# Fitting a minibinder to the strand edge of an acyl-CoA thioesterase

A tyrosine marked one end of the binding site on this acyl-CoA thioesterase from Rheinheimera. It lay on an exposed β-strand, offering an 84-residue minibinder both backbone hydrogen bonds and an aromatic ring to lean against. All structures and binding effects described here were inferred by computation, and none was observed.

Target sequence: MNTYLVSYADTDAGGVLHHAKYLELAETGRHWWLKRRELSFSRLNKEHGVSLVVHAIAAKYQAAIFLEDELEVKTVLRSIDRSGVVWQTRISSRNTLCCAVTTRMVCVQAAEKTIMAMPDYLIAKLTAEVESD

Starting binder: HALFAAFVPSETGDEGSLVFYFPPFKELEVEVVIRTRSGRRLTQRVPAVADDDSGLLRAEVRFPKEVDPDIESIEAKVLDVRLN

Predicted complex (target, then binder):
């Protein structure tokens, strides 16, 4: 889980967090999720020649976020199988869920830039990290 | 590597827009569905095309500006991408 302080750069003229910023926070959340497990998107590329790329993203906006709100950003792995990986990032302020972002990523062979099945070694490594809640 | 978006006002000020960026793979088609709390469903299919300034693929979705504060959900997905 990460914290984030909303700044002027993040808000529109009305002081409300831009819808795009929620997606950026979700991206950072996925980076941290991997980093805490001694993984990263760049290491997957360098060591295994694969890239994970966004195939679908869904954001549900449940409560507005304002300038100088302190956010809690929590990312979990929802599924991983040969077809891809699904993450969910929950963005909360003051114990209120403000947004849920669900991101499906697929595996691409980095050199050929072609879609491939999620590698078995990655599925085996991460399956135990799946959270159902 | 990641999808990210920016809100960009239109030149006339009567439209809002969302811009999505993708890694510089093949050009893609993206389907975007915006649902509003008032019950509107706005669907667009737009190309993600090479953007010289960012070096990424860029897709832009436009919508009436009054929709922005009423947005309940945004879904974006890449069309015609298949896992073999």
């Amino acid at each position: 889980m990460n914290t984030y302080l909303v700044s002027y750069a993040d808000t529109d003229a009305g002081g409300v967090l831009h819808h795009a910023k929620y997606l950026e926070l979700a991206e950072t959340g996925r980076h941290w999720w991997l980093k805490r497990r001694e993984l990263s998107f760049s290491r997957l590329n360098k060591e295994h020649g694969v890239s994970l790329v966004v195939h679908a993203i869904a954001a549900k906006y449940q409560a507005a976020i304002f300038l100088e709100d302190e956010l809690e950003v929590k990312t979990v792995l929802r599924s991983i199988d040969r077809s891809g990986v699904v993450w969910q990032t929950r963005i909360s302020s003051r114990n209120t869920l403000c947004c849920a972002v669900t991101t499906r990523m697929v595996c691409v062979q980095a050199a050929e830039k072609t879609i491939m099945a999620m590698p078995d070694y990655l599925i085996a490594k991460l399956t135990a990290e799946v959270e159902s809640d | 590597h990641a999808l990210f978006a920016a809100f960009v006002p239109s030149e006339t000020g009567d439209e809002g827009s969302l811009v999505f960026y993708f890694p510089p793979f093949k050009e893609l088609e993206v389907e975007v569905v915006i649902r509003t709390r008032s019950g509107r469903r706005l669907t667009q299919r737009v190309p993600a095309v090479a953007d010289d300034d960012s070096g990424l693929l860029r897709a832009e979705v436009r919508f009436p500006k009054e929709v922005d504060p009423d947005i309940e959900s945004i879904e974006a997905k890449v069309l015609d991408v298949r896992l073999n």

The binder's sixth strand paired with the target's backbone from His55 to Tyr61. Its N-terminus lay by the target helix bearing Leu23 and Glu27, and its tail reached the target's Ile115. Each trial altered the reference, meaning the best design up to that point.

## The paired strand and its flanks

Trial 1 put aspartate in place of Phe25, asparagine in place of Asp68, valine in place of Ile74 and isoleucine in place of Val78. The set was predicted to be affinity-reducing. The binder's loop residue Phe25 had packed on the target's Val53, Val108 and Lys113, whereas aspartate only grazed the lysine. Val74 kept its backbone pairing but no longer reached the target's Tyr61. The other positions retained their contacts, so lost nonpolar packing was a plausible cause.

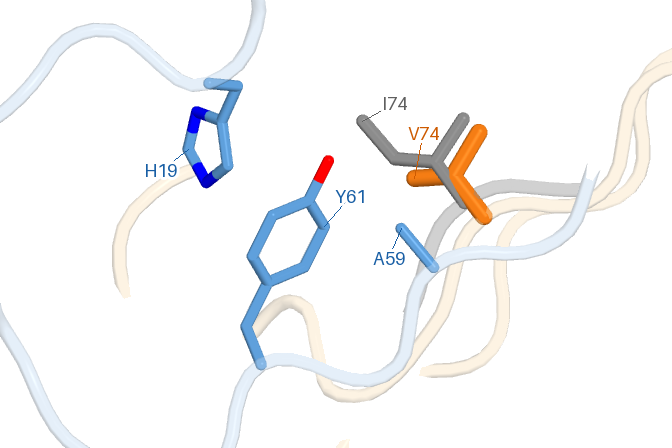
Valine in place of Ile74 near the target's His19, Ala59 and Tyr61, with the old side chain gray, the new one orange and target residues blue. Each close-up shows one of several predicted models, with close polar atoms joined by dashes; a bond that most other predictions lack is treated as absent in the text.

With serine in place of Ala76 and isoleucine in place of Val81, trial 2 was expected to bind less avidly. Ser76 still paired with the target's Ile57, but the binder's tail lost its packing on the target's Ile115 at both positions 81 and 83.

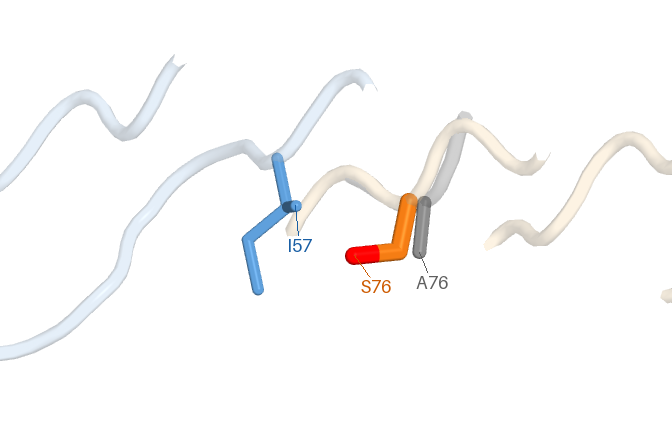
Serine in place of Ala76, beside the target's Ile57.

In trial 3, glutamine in place of Glu75 and valine in place of Arg82 conferred a predicted affinity about equal to the reference's. Glutamine packed on the target's Ala58 as glutamate had, suggesting that the charge was dispensable. Val82 merely brushed the target.

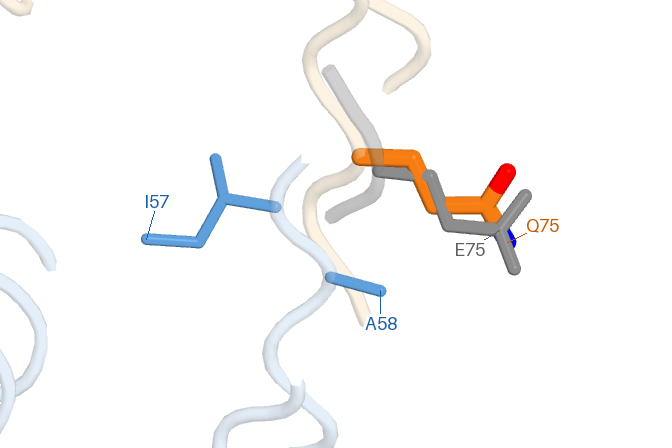
Glutamine in place of Glu75, with the target's Ile57 and Ala58.

Trial 4 combined histidine in place of Phe7, valine in place of Ile74, aspartate in place of Glu75 and methionine in place of Leu83. It was predicted to be strongly affinity-reducing. The last three of these binder residues had packed on the target's Tyr61, Ala58 and Ile115, respectively. The variant could not be positioned reliably, so no particular contact could be blamed.

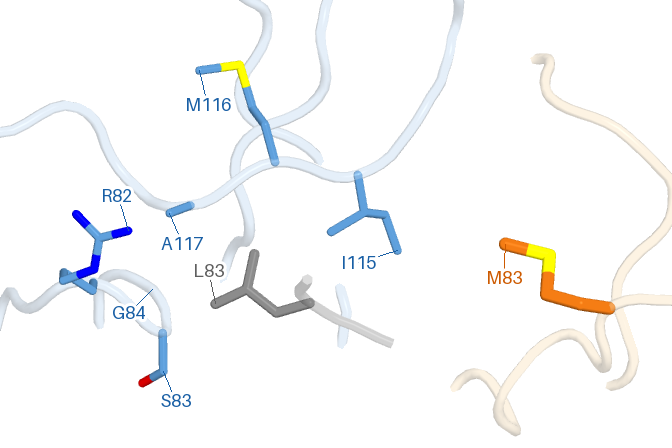
Methionine in place of Leu83, overlaid on the earlier pose near the target's Ile115, Met116 and Ala117.

With asparagine in place of Asp68 and methionine in place of Arg82, trial 5 was expected to bind much as before. Asn68, in the binder's helix, kept the hydrogen bond to the target's His19 and removed a negative charge near the target's Asp12. Met82 made no lasting contact. The pose shifted, gaining contacts at the target's Val53 and Lys113 but losing one at Val54.

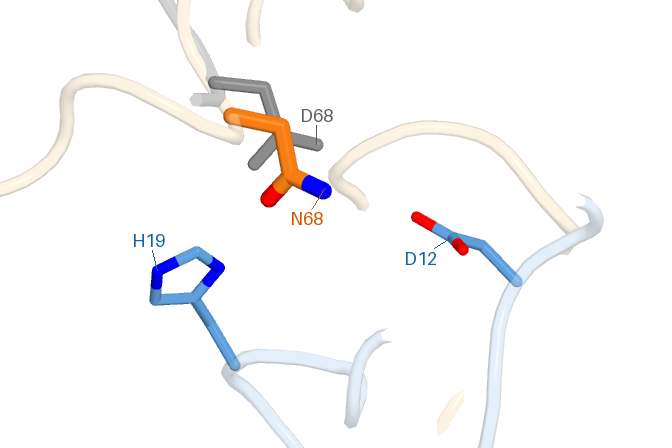
Asparagine in place of Asp68, near the target's Asp12 and His19.

## The rim of the interface

In trial 6, the predicted affinity conferred by serine in place of Pro9 exceeded that of the reference, and this variant succeeded it. Neither residue held a contact with the target, although the binder's Pro23 now packed on the target's Val53. Proline lacks the amide hydrogen used in sheet bonding, so serine may have suited the binder's first strand better; the contacts alone did not explain the result.

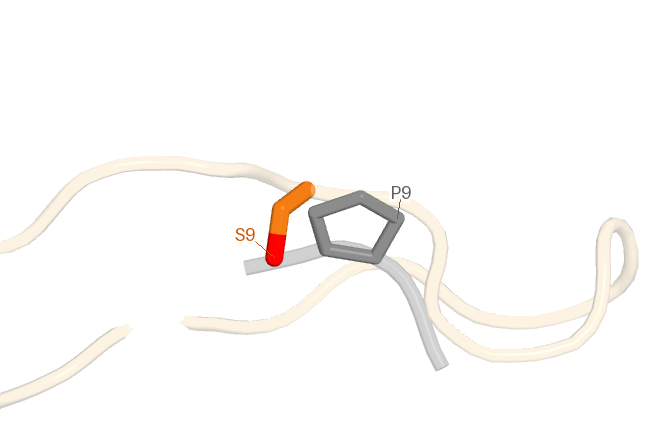
Serine in place of Pro9, with no target residue close enough to draw.

Serine in place of Asn84, in trial 7, was predicted to be affinity-neutral. Neither terminal residue engaged the target steadily, and the binder's Phe25 exchanged packing on the target's Val108 for Ser51.

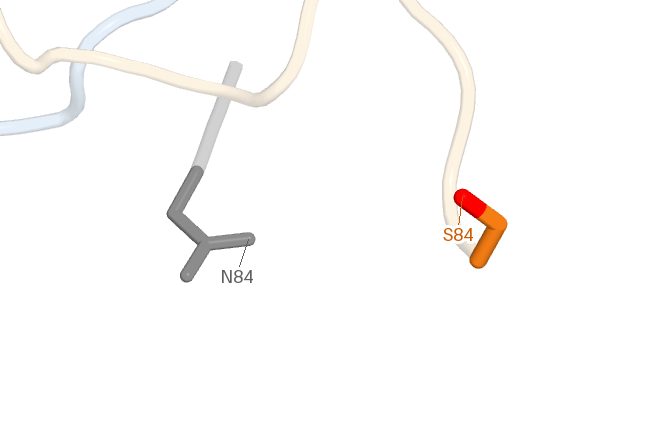
Serine in place of Asn84, with the old binder overlaid on the new pose and no target residue nearby.

With glycine in place of Ala6 and methionine in place of Arg37, trial 8 was expected to bind less avidly. The binder's Arg37 had hydrogen-bonded to the backbone of the target's Tyr61, a role methionine's side chain could not fill. Glycine lost a faint contact with the target's Ala20 and may also have loosened the first strand.

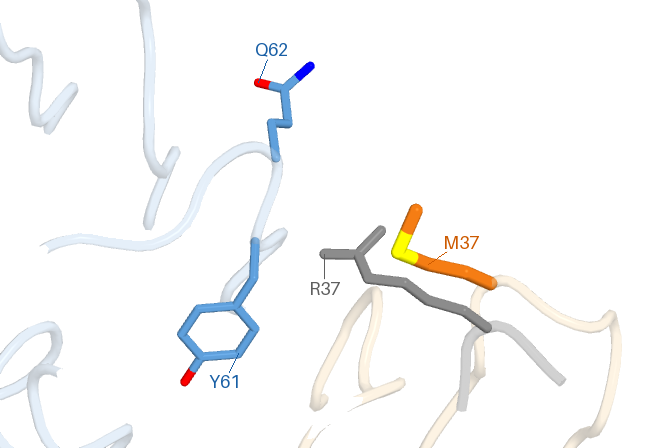
Methionine in place of Arg37, near the target's Tyr61 and Gln62.

Trial 9 used tyrosine in place of Phe4, valine in place of Pro24, arginine in place of Asp68 and arginine in place of Glu75. Its predicted affinity trailed the reference's. Yet Tyr4 gained packing on the target's Glu27, Val24 on its Val53 and Val108, and Arg68 formed a salt bridge with its Asp12. Arg75 still packed on the target's Ala58. The hydrogen bond to the target's His19 and the binder's Pro23 contact disappeared, but the contacts gave no clear explanation.

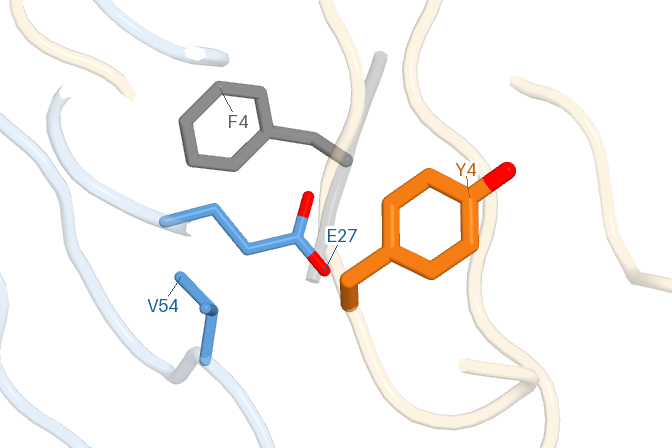
Tyrosine in place of Phe4 near the target's Glu27 and Val54, with the old binder overlaid on the new pose.

## The helix face and the neighboring sheet

Serine in place of His1, in trial 10, was predicted to be affinity-neutral. Histidine had only skimmed the target's Glu27, and serine touched its His31, Phe41 and Leu52 just as lightly.

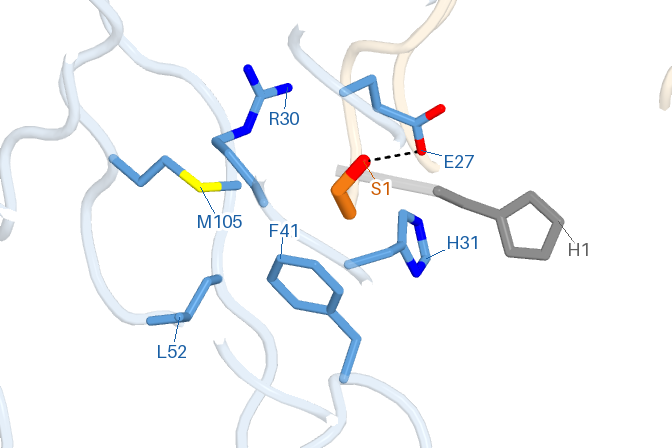
Serine in place of His1 near the target's Glu27, His31, Phe41 and Leu52, with the old binder overlaid on the new pose.

Trial 11 introduced aspartate in place of Ala2, glutamate in place of Val8, tryptophan in place of Phe22 and glutamate in place of Arg82. This binder was expected to bind more avidly and became the reference. Asp2 formed a salt bridge with the target's Arg30 and packed on its Phe41, Val54 and Met105. It also made a backbone hydrogen bond to the target's Glu27, despite their like charges. Trp22, whose ring can donate a hydrogen bond as phenylalanine's cannot, bonded to the backbone of the target's Val54. The new glutamates made little or no contact. No substitution could be credited alone.

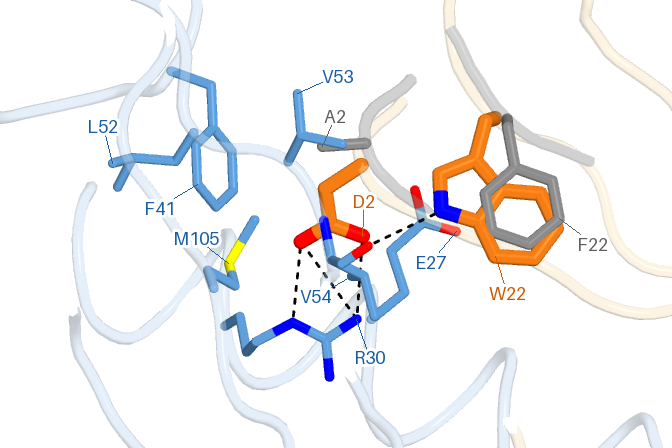
Aspartate in place of Ala2 and tryptophan in place of Phe22, near the target's Glu27, Arg30, Phe41, Val54 and Met105.

In trial 12, tryptophan in place of Ala6 and tryptophan in place of Ala76 conferred a predicted affinity below the reference's. Trp6 found no steady partner. Trp76 kept its backbone pairing and spread over the target's Val54 to Ile57, while the binder's Lys77 lost the target's His55. The added bulk may have strained the fit.

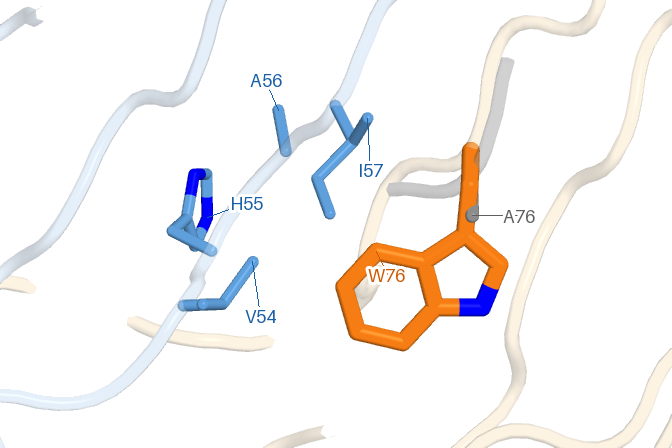
Tryptophan in place of Ala76, along the target's Val54, His55, Ala56 and Ile57.

Trial 13 combined histidine in place of Asp2, isoleucine in place of Leu3, leucine in place of Ile74 and glutamate in place of Lys77. The set was predicted to be affinity-neutral. His2 gave up the salt bridge, Ile3 lost the target's Ile57 and Leu74 lost its Tyr61, while Glu77 packed as lysine had. New packing of the binder's Phe20 on the target's Leu23 may have compensated.

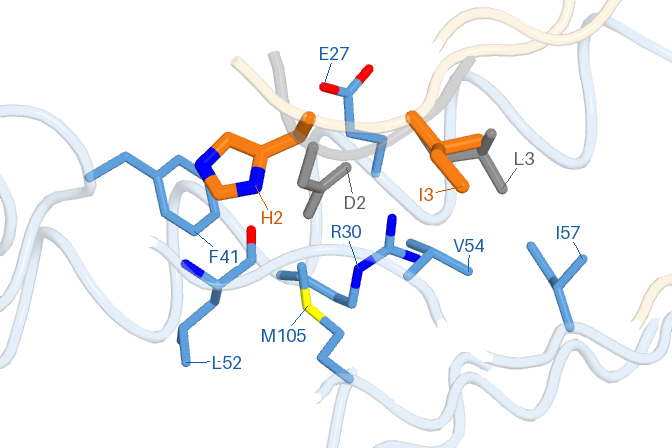
Histidine in place of Asp2 and isoleucine in place of Leu3, near the target's Glu27, Arg30, Phe41, Val54 and Ile57.

With serine in place of Asp2 and methionine in place of Ala5, trial 14 was expected to bind much as before. Ser2 made only glancing contacts and Met5 lost the target's Leu23, while the binder's Pro23 regained the target's Val53. The salt bridge again appeared dispensable, perhaps because repulsion from the target's Glu27 offset it.

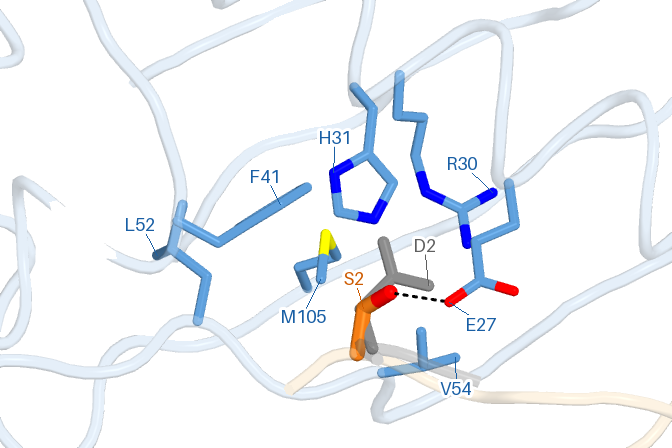
Serine in place of Asp2, near the target's Glu27, Arg30, His31 and Phe41.

## The nonpolar patches and the chain ends

In trial 15, tryptophan in place of Leu3 and leucine in place of Val81 conferred a predicted affinity above that of the reference, which this variant replaced. Trp3 retained the target's Val54 and Ile57 and also reached its Leu23. Leu81 added the target's Val53 and Val106 to His55 and Ile115, and the binder's Leu83 gained the target's Ala117. Both larger side chains probably covered more nonpolar surface, though their contributions were not separated.

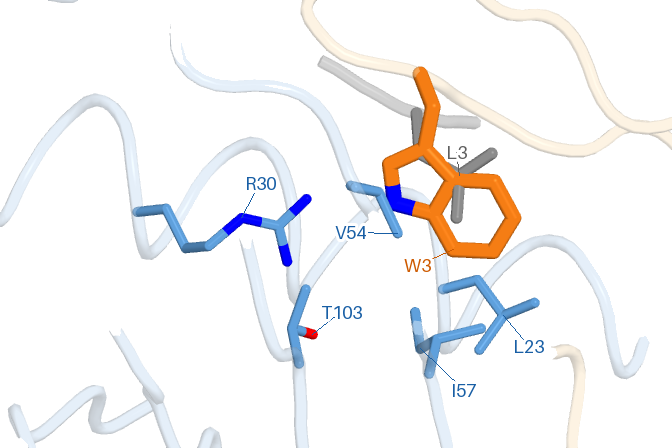
Tryptophan in place of Leu3, among the target's Leu23, Val54 and Ile57.

Trial 16, with phenylalanine in place of Ala76 and isoleucine in place of Val78, was predicted to be affinity-reducing. Backbone pairing survived, but Ile78 no longer packed on the target's His55. Phe76 packed on the target's Ile57 as the binder's Trp3 lost it, suggesting competition for space. The binder's His1 also lost the target's Glu27.

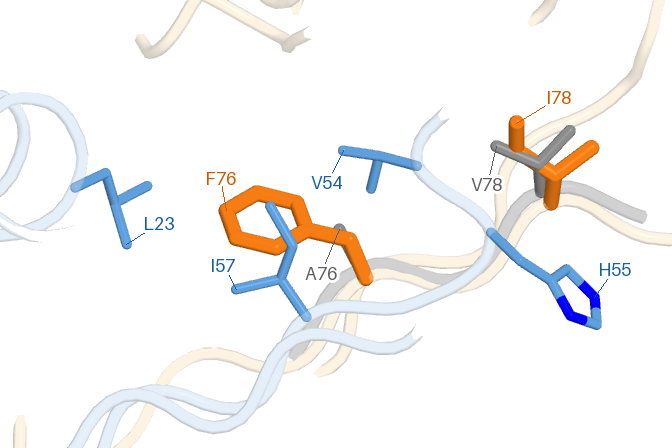
Phenylalanine in place of Ala76 and isoleucine in place of Val78, near the target's Leu23, Val54, His55 and Ile57.

With leucine in place of His1 and alanine in place of Leu83, trial 17 was expected to bind less avidly. In the reference, the binder's His1 hydrogen-bonded to the target's Glu27, and its Leu83 packed on the target's Ile115, Met116 and Ala117. Neither replacement held a contact, so both ends probably lost their grip.

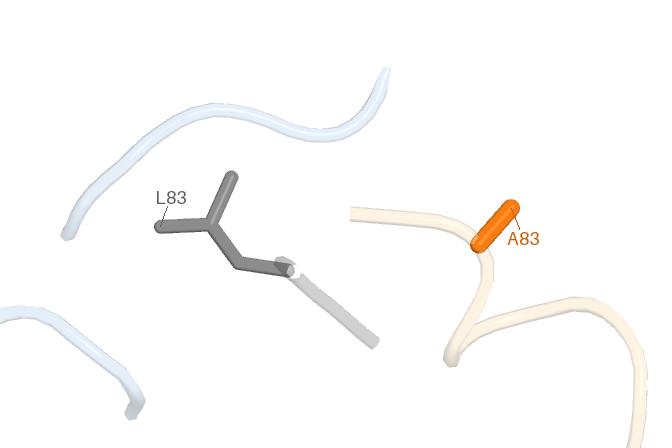
Alanine in place of Leu83, with the old binder overlaid on the new pose and no target residue nearby.

## What the site favors

The best design came from trial 15 and carried the substitutions of trials 6, 11 and 15. It was predicted to bind far better than the starting binder, with a confidently modelled interface.

Final binder: HDWFAAFESSETGDEGSLVFYWPPFKELEVEVVIRTRSGRRLTQRVPAVADDDSGLLRAEVRFPKEVDPDIESIEAKVLDLELN

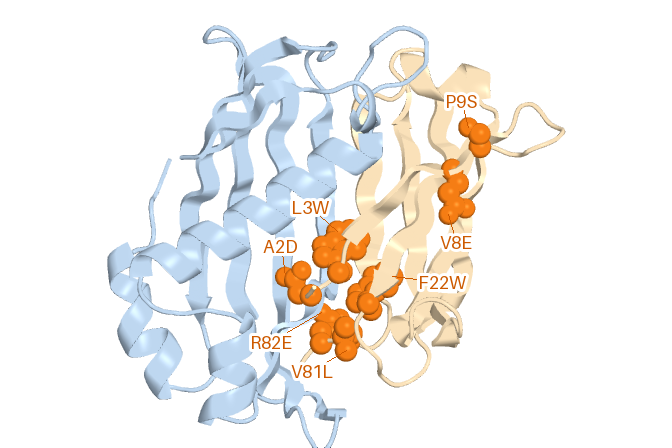
The final complex, with the target pale blue, the binder pale orange and side chains that differ from the start as orange spheres.

The predictions favored a binder strand paired through positions 72, 74, 76 and 78 with the target's Tyr61, Ala59, Ile57 and His55, flanked by nonpolar packing. The binder's Trp3 covered the target's Leu23, Val54 and Ile57, its Phe25 met Val108 and Lys113, and its leucines at 81 and 83 lay around Ile115. The binder's Trp22 and Arg37 supplied hydrogen-bond donors for the target's backbone. Charge at binder positions 2, 68, 75 and 77 appeared negotiable.

The predictions argued against replacing the binder's Ala76 with serine or an aromatic residue, enlarging Val78, putting aspartate at 25, removing the donor at 37 or shortening Leu83. Each of those changes came with others, so they are cautions and not isolated effects.